A tyrosine stands out among the mostly aliphatic side chains on one β-sheet face of FlgA, the flagellar basal body P-ring formation protein, here from Hyphomicrobiales. That face and the strand along its edge were the site for a 64-residue minibinder. All structures were computed, and every effect described reflects a model's assessment of the predicted interface, not a measurement.

Target sequence: MSSRGLIALVGIVGVATSAWADETIAPTPRGAIYPGEIIRENMLGEGAFELDELSNAIKTRGEAVGRVAKRTLFPGRPIGAAYLEDRYTIVNGSLVQLIYEQPGISIVASGLALQSARAGEAIRVRNVESGLAVTGTVSSAGKVLVGK

Starting binder: SDPNVYEYVLIHKGVRMDITVSKAAGYTLEQVVPFIQEAYKEPTGEITEEDKAEIRAKFLKLAQ

A model of the two together, with the target as the first chain:
Amino acid sequence: MSSRGLIALVGIVGVATSAWADETIAPTPRGAIYPGEIIRENMLGEGAFELDELSNAIKTRGEAVGRVAKRTLFPGRPIGAAYLEDRYTIVNGSLVQLIYEQPGISIVASGLALQSARAGEAIRVRNVESGLAVTGTVSSAGKVLVGK
Amino acid sequence: SDPNVYEYVLIHKGVRMDITVSKAAGYTLEQVVPFIQEAYKEPTGEITEEDKAEIRAKFLKLAQ
């Protein structure tokens, strides 16, 4: 009469392949964000989305924060990159600094913005003391660069 | 105040100009004058010879 073999083997620790490896984390609104609203960090949460859902969407919070919604952004959805725009750095009627810069010299005067403009755009500004208008370029710091 | 710069405030015909000049740049006072005249000219596109002379005189007096 033969004895049967003993089977005792510690099971191989399975490496669980995650089904969510096909998903990636991307920003989504916590609630509806309406056209014209400036997007703040506290308006955004995170969602897990398929890569094909993100083809036209932003992938990081930094791509949205500080921008303006062009359309209603719905919670639980990716944020379409085309639905965002840069906000005005200078708004019509605001008081701004006019800066004439050359190497080693900075000359600053005050002016009144005659239009809204984004960084890098041309803007007309009225010098409030002289009443004269100039065209300058909006800096990222919200100032107006003039001169050659 | 910044120890690396000279600072001036010049007012001419209602236009206030806050002027900052790097000490390291080594400009003479006479070399600064045309920059101020151009900064005044930029809002108007023109500057008279009288304006140039008055701006120069005001700046040199401030910088003494």
């Amino acid at each position: 009469m033969s004895s049967r073999g003993l089977i005792a083997l510690v099971g191989i620790v399975g490496v669980a392949t995650s089904a969510w490896a096909d998903e990636t984390i991307a920003p989504t609104p916590r609630g509806a964000i309406y056209p014209g609203e400036i997007i703040r960090e506290n308006m955004l949460g995170e969602g897990a989305f398929e890569l094909d859902e993100l083809s036209n969407a932003i992938k990081t919070r930094g791509e949205a924060v500080g921008r303006v919604a062009k359309r209603t952004l719905f919670p639980g959805r990716p944020i379409g990159a085309a639905y965002l725009e840069d906000r005005y750095t200078i708004v019509n009627g605001s008081l701004v600094q006019l800066i004439y810069e050359q190497p080693g010299i900075s000359i600053v005067a005050s002016g009144l913005a005659l239009q809204s403009a984004r960084a890098g755009e041309a803007i007309r500004v009225r010098n409030v003391e002289s009443g004269l208008a100039v065209t300058g370029t909006v800096s990222s710091a919200g100032k107006v660069l003039v001169g050659k | 105040s910044d120890p690396n710069v000279y600072e001036y405030v010049l007012i001419h015909k209602g236009v206030r100009m806050d002027i900052t000049v790097s000490k390291a740049a080594g400009y003479t006072l006479e070399q600064v004058v045309p920059f101020i005249q151009e900064a005044y000219k930029e809002p108007t596109g023109e500057i008279t010879e009288e304006d140039k002379a008055e701006i120069r005189a005001k700046f040199l007096k401030l910088a003494q």

In the starting model, the binder's second strand paired with the target's edge strand through backbone hydrogen bonds to Gly104, Ser106 and Val108. Its first helix lay across the target's Ile105, Ile107 and that tyrosine, Tyr100. Each new design made one replacement in the incumbent, the best design up to that point.

The first design, V21I, lengthened a strand valine that rested on the target's Ile105. Modelled in complex, it seemed no different as a binder. Isoleucine kept the contact, and since both residues are β-branched and suit strands, the extra carbon probably changed little.

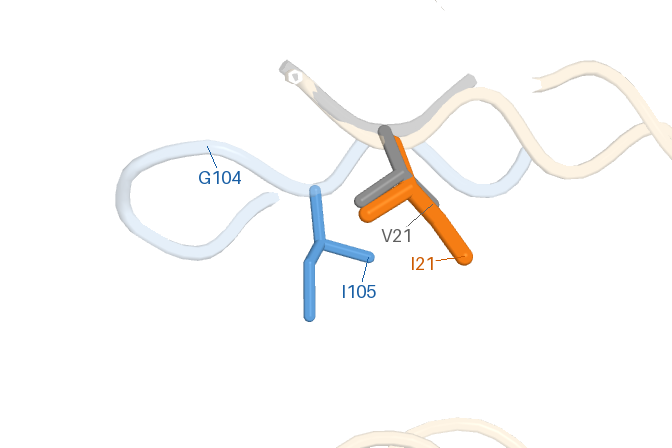
V21I near the target's Gly104 and Ile105, with the old side chain gray, the new one orange and target residues blue. Throughout, dashed lines are the polar contacts of just the one model drawn; the text goes by what most predictions agree on, which may be fewer bonds.

A39Y replaced a helix alanine lying against the target's Tyr100 and Ile107. Predicted binding was reduced. The tyrosine touched the same residues, but the binder's Phe35 lost Tyr100, suggesting that a large ring here disturbed the helix's close fit.

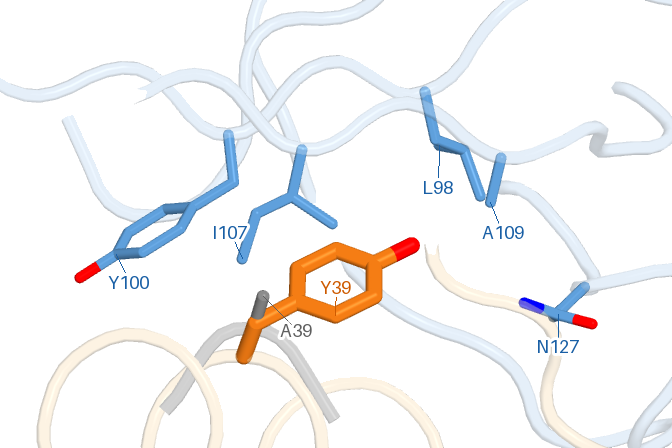
A39Y with the target's Tyr100 and Ile107.

V15P changed a strand residue that only grazed the target's Asn127, Glu129 and Ser130. The computed hold became far looser, and the model could not place the binder reliably. Proline lacks an amide hydrogen and restricts the backbone, so it may have disrupted the strand. Even a residue with little contact can support the fold.

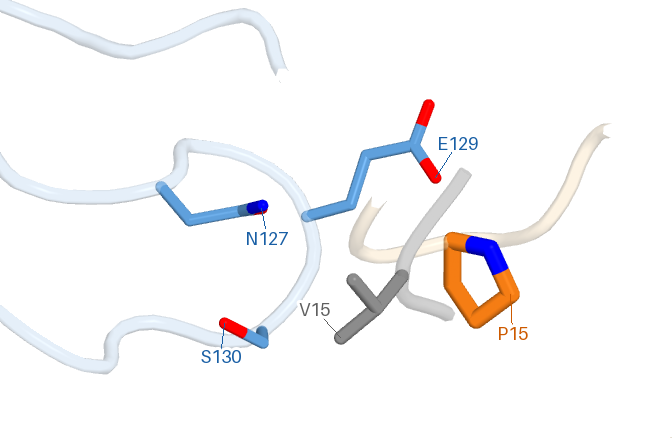
V15P beside the target's Asn127, Glu129 and Ser130.

The binder's loop residue Tyr27 hydrogen-bonded to the backbone of the target's Pro103 and lay against Gly104 and Ile105. For Y27W, the model indicated severely impaired binding. No dependable pose emerged, but the broader indole may have been too bulky for this turn of the target.

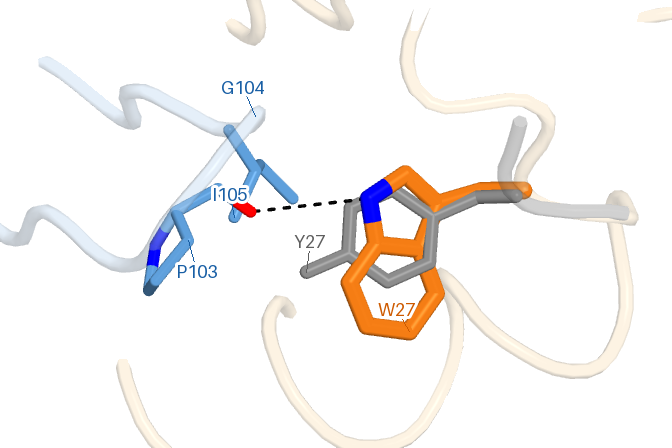
Y27W at the target's Pro103, Gly104 and Ile105.

G14I put a side chain on a loop glycine that brushed the target's Glu129 and Ser130. This variant appeared a much weaker binder in the model, and its placement was uncertain. Glycine can adopt backbone angles that isoleucine cannot, which the turn may have needed.

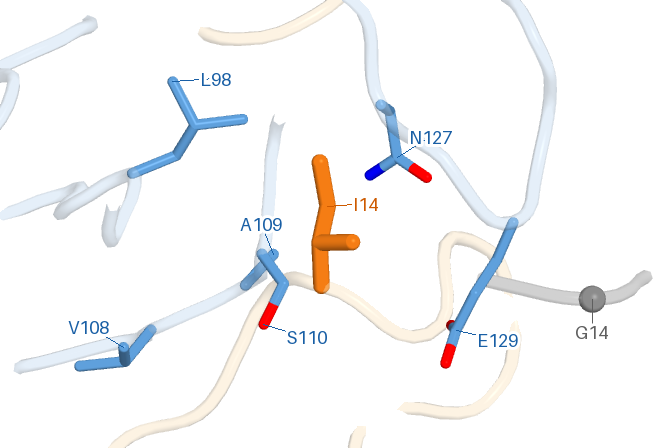
G14I laid onto the earlier design's pose, near the target's Val108, Asn127 and Glu129.

E38D shortened a helix glutamate that leaned on the target's Tyr100. Predicted binding was essentially unaltered. Aspartate kept both the charge and the contact, so the extra length seemed dispensable.

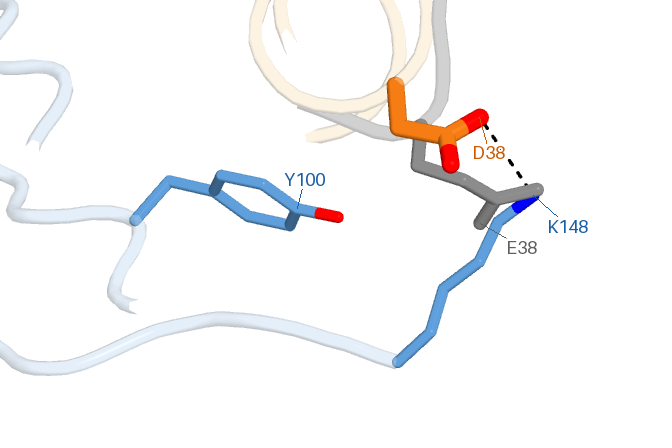
E38D with the target's Tyr100 and Lys148.

D18A trimmed a strand residue whose backbone paired with the target's Val108. The modelled hold was neither tighter nor looser. The hydrogen bond survived, as one might expect of a bond that uses no side-chain atoms.

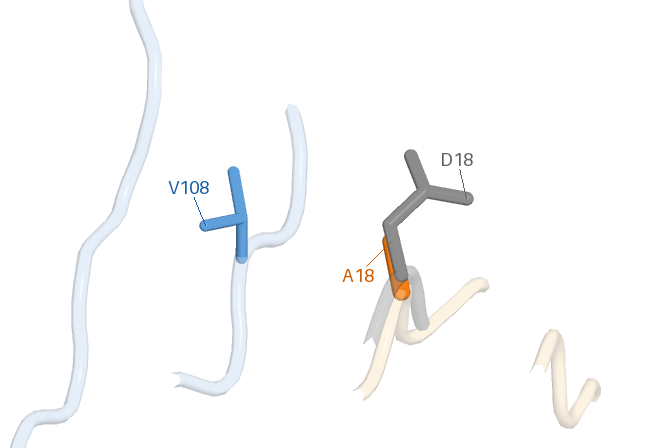
D18A opposite the target's Val108.

F35W enlarged a helix ring that met the target's Tyr100, Gln102 and Ile105. The model reported impaired binding. Tryptophan kept Gln102 and Ile105 but lost Tyr100, while the binder's Tyr27 and Val32 came away from Ile105. The larger ring apparently disrupted its neighbours' packing.

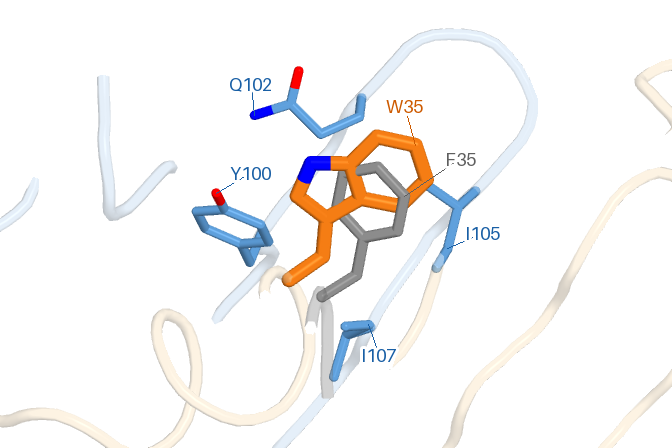
F35W among the target's Tyr100, Gln102, Ile105 and Ile107.

V21Y brought an aromatic ring to the strand valine touching the target's Ile105. The modelled variant looked far weaker as a binder and had no trustworthy pose. Since isoleucine had been tolerated, the position probably had room for a modest aliphatic group but not for tyrosine.

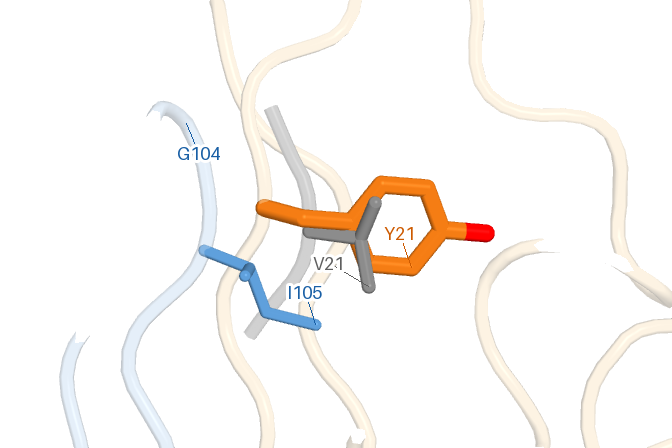
V21Y near the target's Gly104 and Ile105.

Y27F removed the hydroxyl from the tyrosine that bonded to the target's Pro103 backbone and covered Gly104 and Ile105. Following this replacement, predicted binding fell. The ring kept its packing but the hydrogen bond was gone, suggesting that the bond helped secure this version of the interface.

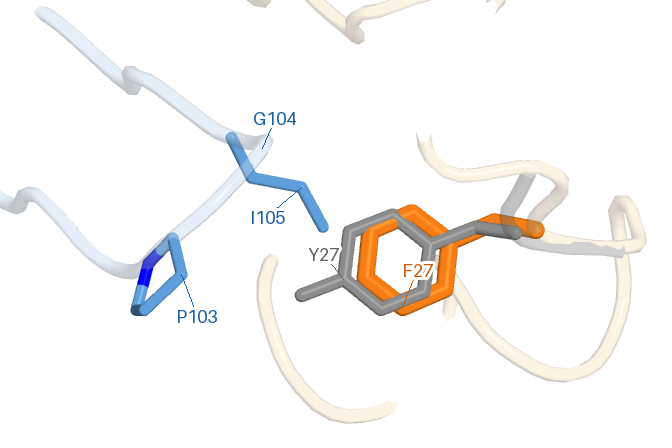
Y27F at the target's Pro103, Gly104 and Ile105.

E42Y replaced a glutamate, late in the first helix, that touched the target's Gly147. The computed hold tightened, and this design became the incumbent. The tyrosine retained Gly147 and reached Tyr100, Val134 and Val146, while the binder's Pro43 gained packing on Ala109 and a backbone hydrogen bond to Asn127. A ring probably covered this largely nonpolar patch better than a flexible, charged side chain.

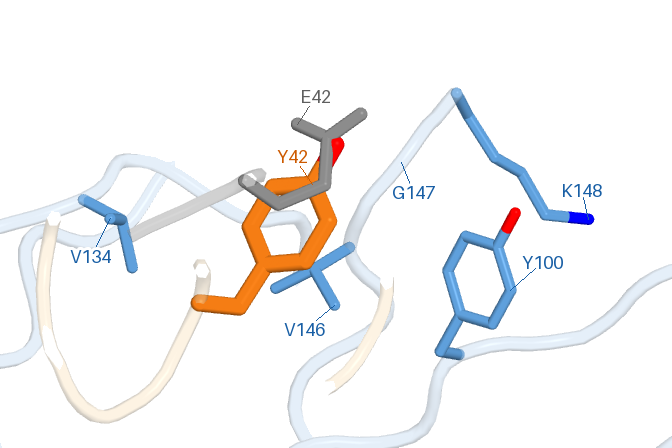
E42Y with the target's Tyr100, Val134, Val146 and Gly147.

P43L then replaced that proline, with its contacts to the target's Ala109 and Asn127. The model indicated improved binding, so the new incumbent carried both E42Y and P43L. Leucine kept Ala109 and reached Leu98, giving up the Asn127 bond. The binder's Glu38 gained a hydrogen bond to Tyr100, and its Tyr42 lost Val134. Better hydrophobic coverage, and perhaps a helix freed from proline, may have outweighed the losses.

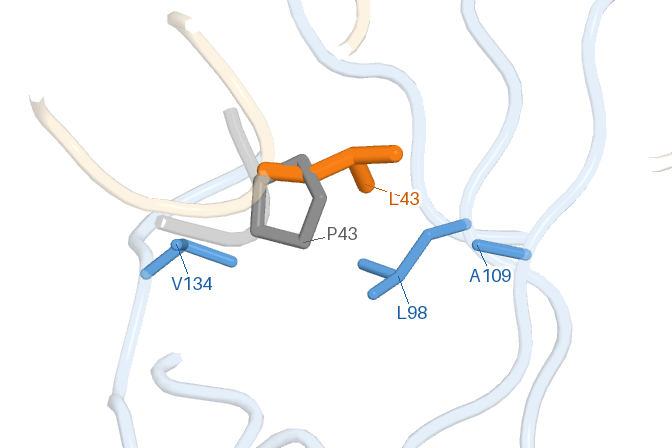
P43L with the target's Leu98, Ala109 and Val134, the old binder laid onto the new pose.

T20V exchanged a hydroxyl for a methyl on the strand residue paired with the target's Ser106. In the model, the variant seemed about as good a binder as the incumbent. The backbone bond remained, and valine's similar shape presumably preserved the strand.

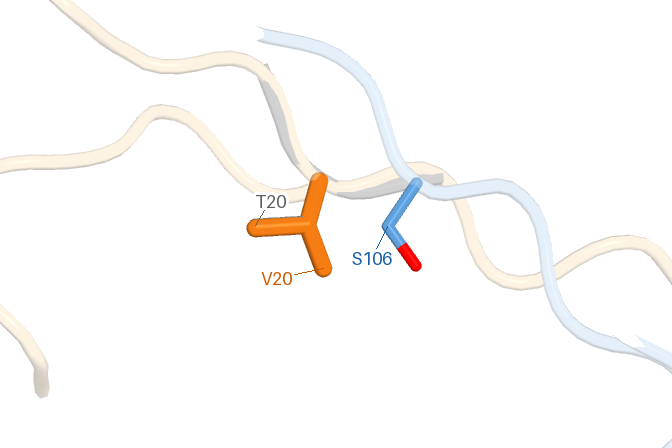
T20V opposite the target's Ser106.

V21I was tried again, now in the incumbent with Tyr42 and Leu43, where the valine still met the target's Ile105. Predicted binding again stayed about level. Isoleucine made the same contact and found no new partner.

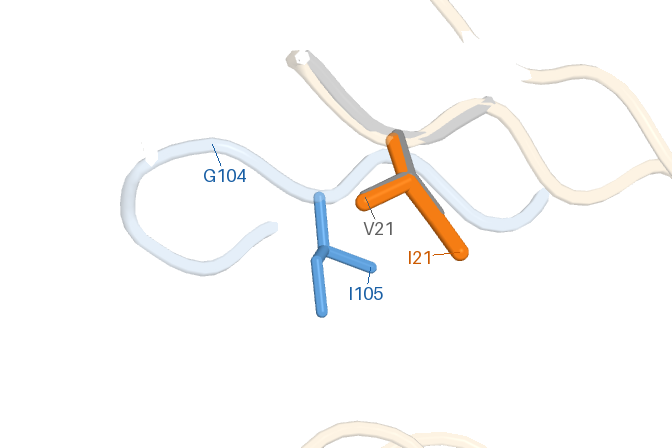
V21I beside the target's Gly104 and Ile105.

Y27F also returned, with the tyrosine still bonded to the target's Pro103 and touching Gly104 and Ile105. This time the computed hold was about unchanged, although phenylalanine lost both the hydrogen bond and Ile105. The contacts did not explain the difference. Perhaps the added packing at positions 42 and 43 made this loop less critical, a reminder that a replacement's effect can depend on its background.

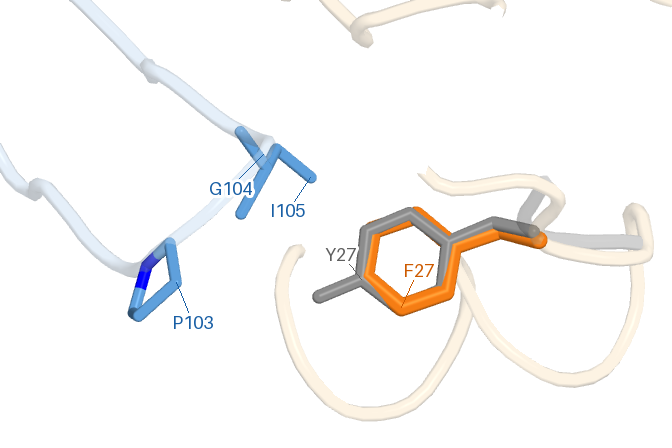
Y27F beside the target's Pro103, Gly104 and Ile105.

I19W enlarged a strand residue that lay on the target's Ile107. The model showed greatly impaired binding. Tryptophan still touched Ile107, but the binder's Val32 lost Ile105 and its Ile36 lost Ile107. The indole probably wedged that part of the helix away from the sheet.

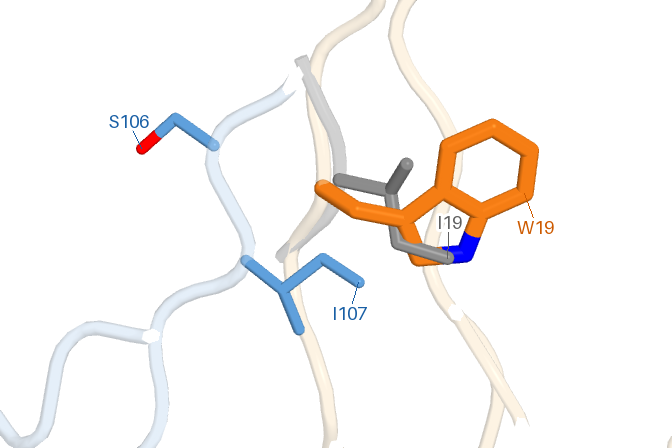
I19W with the target's Ser106 and Ile107.

Y42H put a smaller, more polar ring where tyrosine met the target's Tyr100, Val146 and Gly147. The modelled variant seemed no different as a binder. Histidine kept those contacts, though the binder's Glu38 lost its hydrogen bond to Tyr100. A flat ring thus seemed to matter more than tyrosine itself, and the lost bond seemed to count for little.

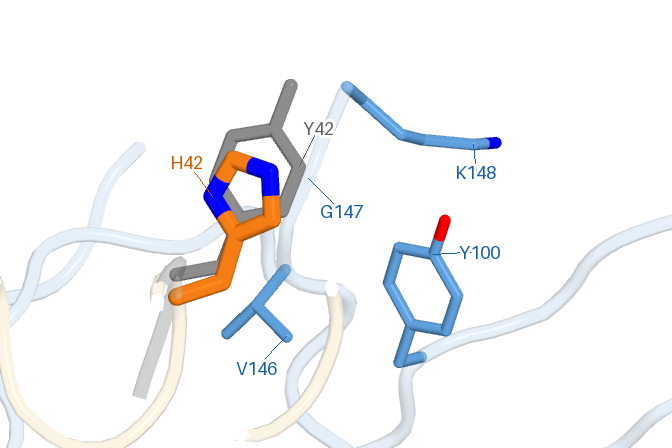
Y42H with the target's Tyr100, Val146 and Gly147.

A57E added a charge on the second helix, where alanine had no consistent contact with the target. Predicted binding was largely unaffected. Glutamate made no lasting contact either, probably lying too far away to matter.

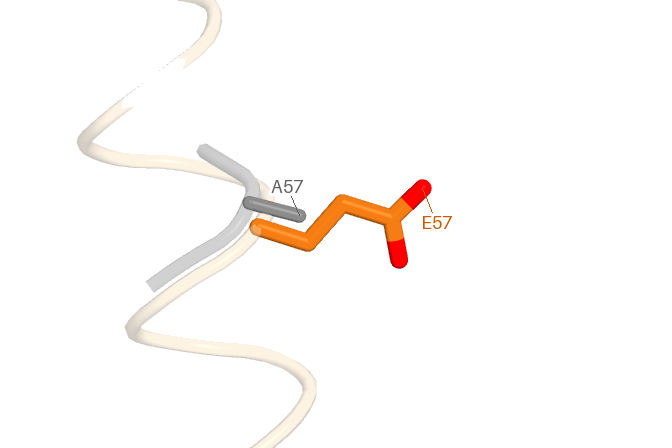
A57E, with no target residue close enough to be drawn.

F35Y added a hydroxyl to the ring against the target's Tyr100, Gln102 and Ile105. The computed hold neither tightened nor loosened appreciably. Tyrosine preserved those contacts, suggesting that the site accepted a longer single ring more readily than tryptophan's wider one.

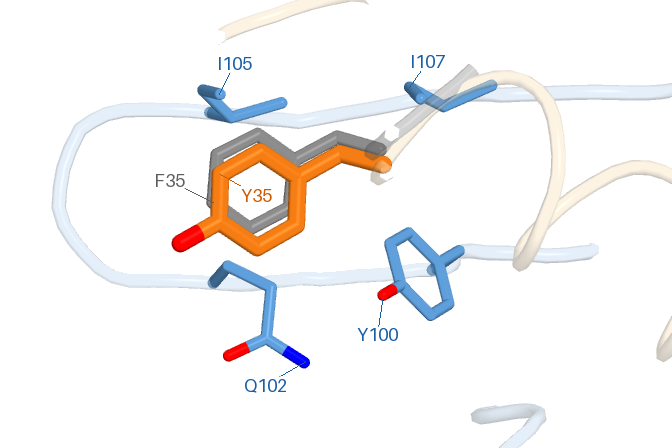
F35Y among the target's Tyr100, Gln102, Ile105 and Ile107.

The best design overall carried just E42Y and P43L. Its predicted binding was far better than that of the starting design, and its interface was modelled with confidence.

Final binder: SDPNVYEYVLIHKGVRMDITVSKAAGYTLEQVVPFIQEAYKYLTGEITEEDKAEIRAKFLKLAQ

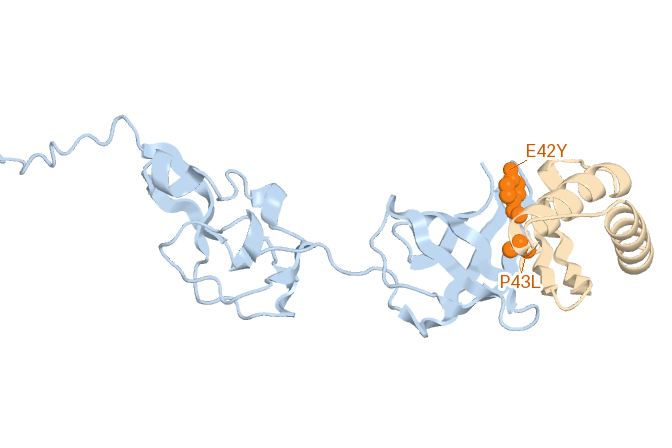
The whole final complex, with the target pale blue, the binder pale orange and side chains that differ from the start as orange spheres.

For this target, the predictions favored a strand paired to Gly104, Ser106 and Val108, with some freedom in the side chains at binder positions 18 and 20. The target's Ile105, Ile107 and Tyr100 were best covered by closely fitted groups on the binder: isoleucine at 19, valine or isoleucine at 21, phenylalanine or tyrosine at 35 and a small alanine at 39. Tyrosine was the safest choice at 27, where it could bond to the Pro103 backbone.

The predicted gains came at the end of the first helix, from a tyrosine at 42 against the target's Tyr100, Val146 and Gly147, where histidine also served, and a leucine at 43 reaching Leu98 and Ala109. The predictions argued against tryptophan at binder positions 19, 27 and 35, tyrosine at 21 and 39, isoleucine in place of Gly14, and proline at 15. They favored extending coverage at the rim of the site while leaving its snug centre uncrowded.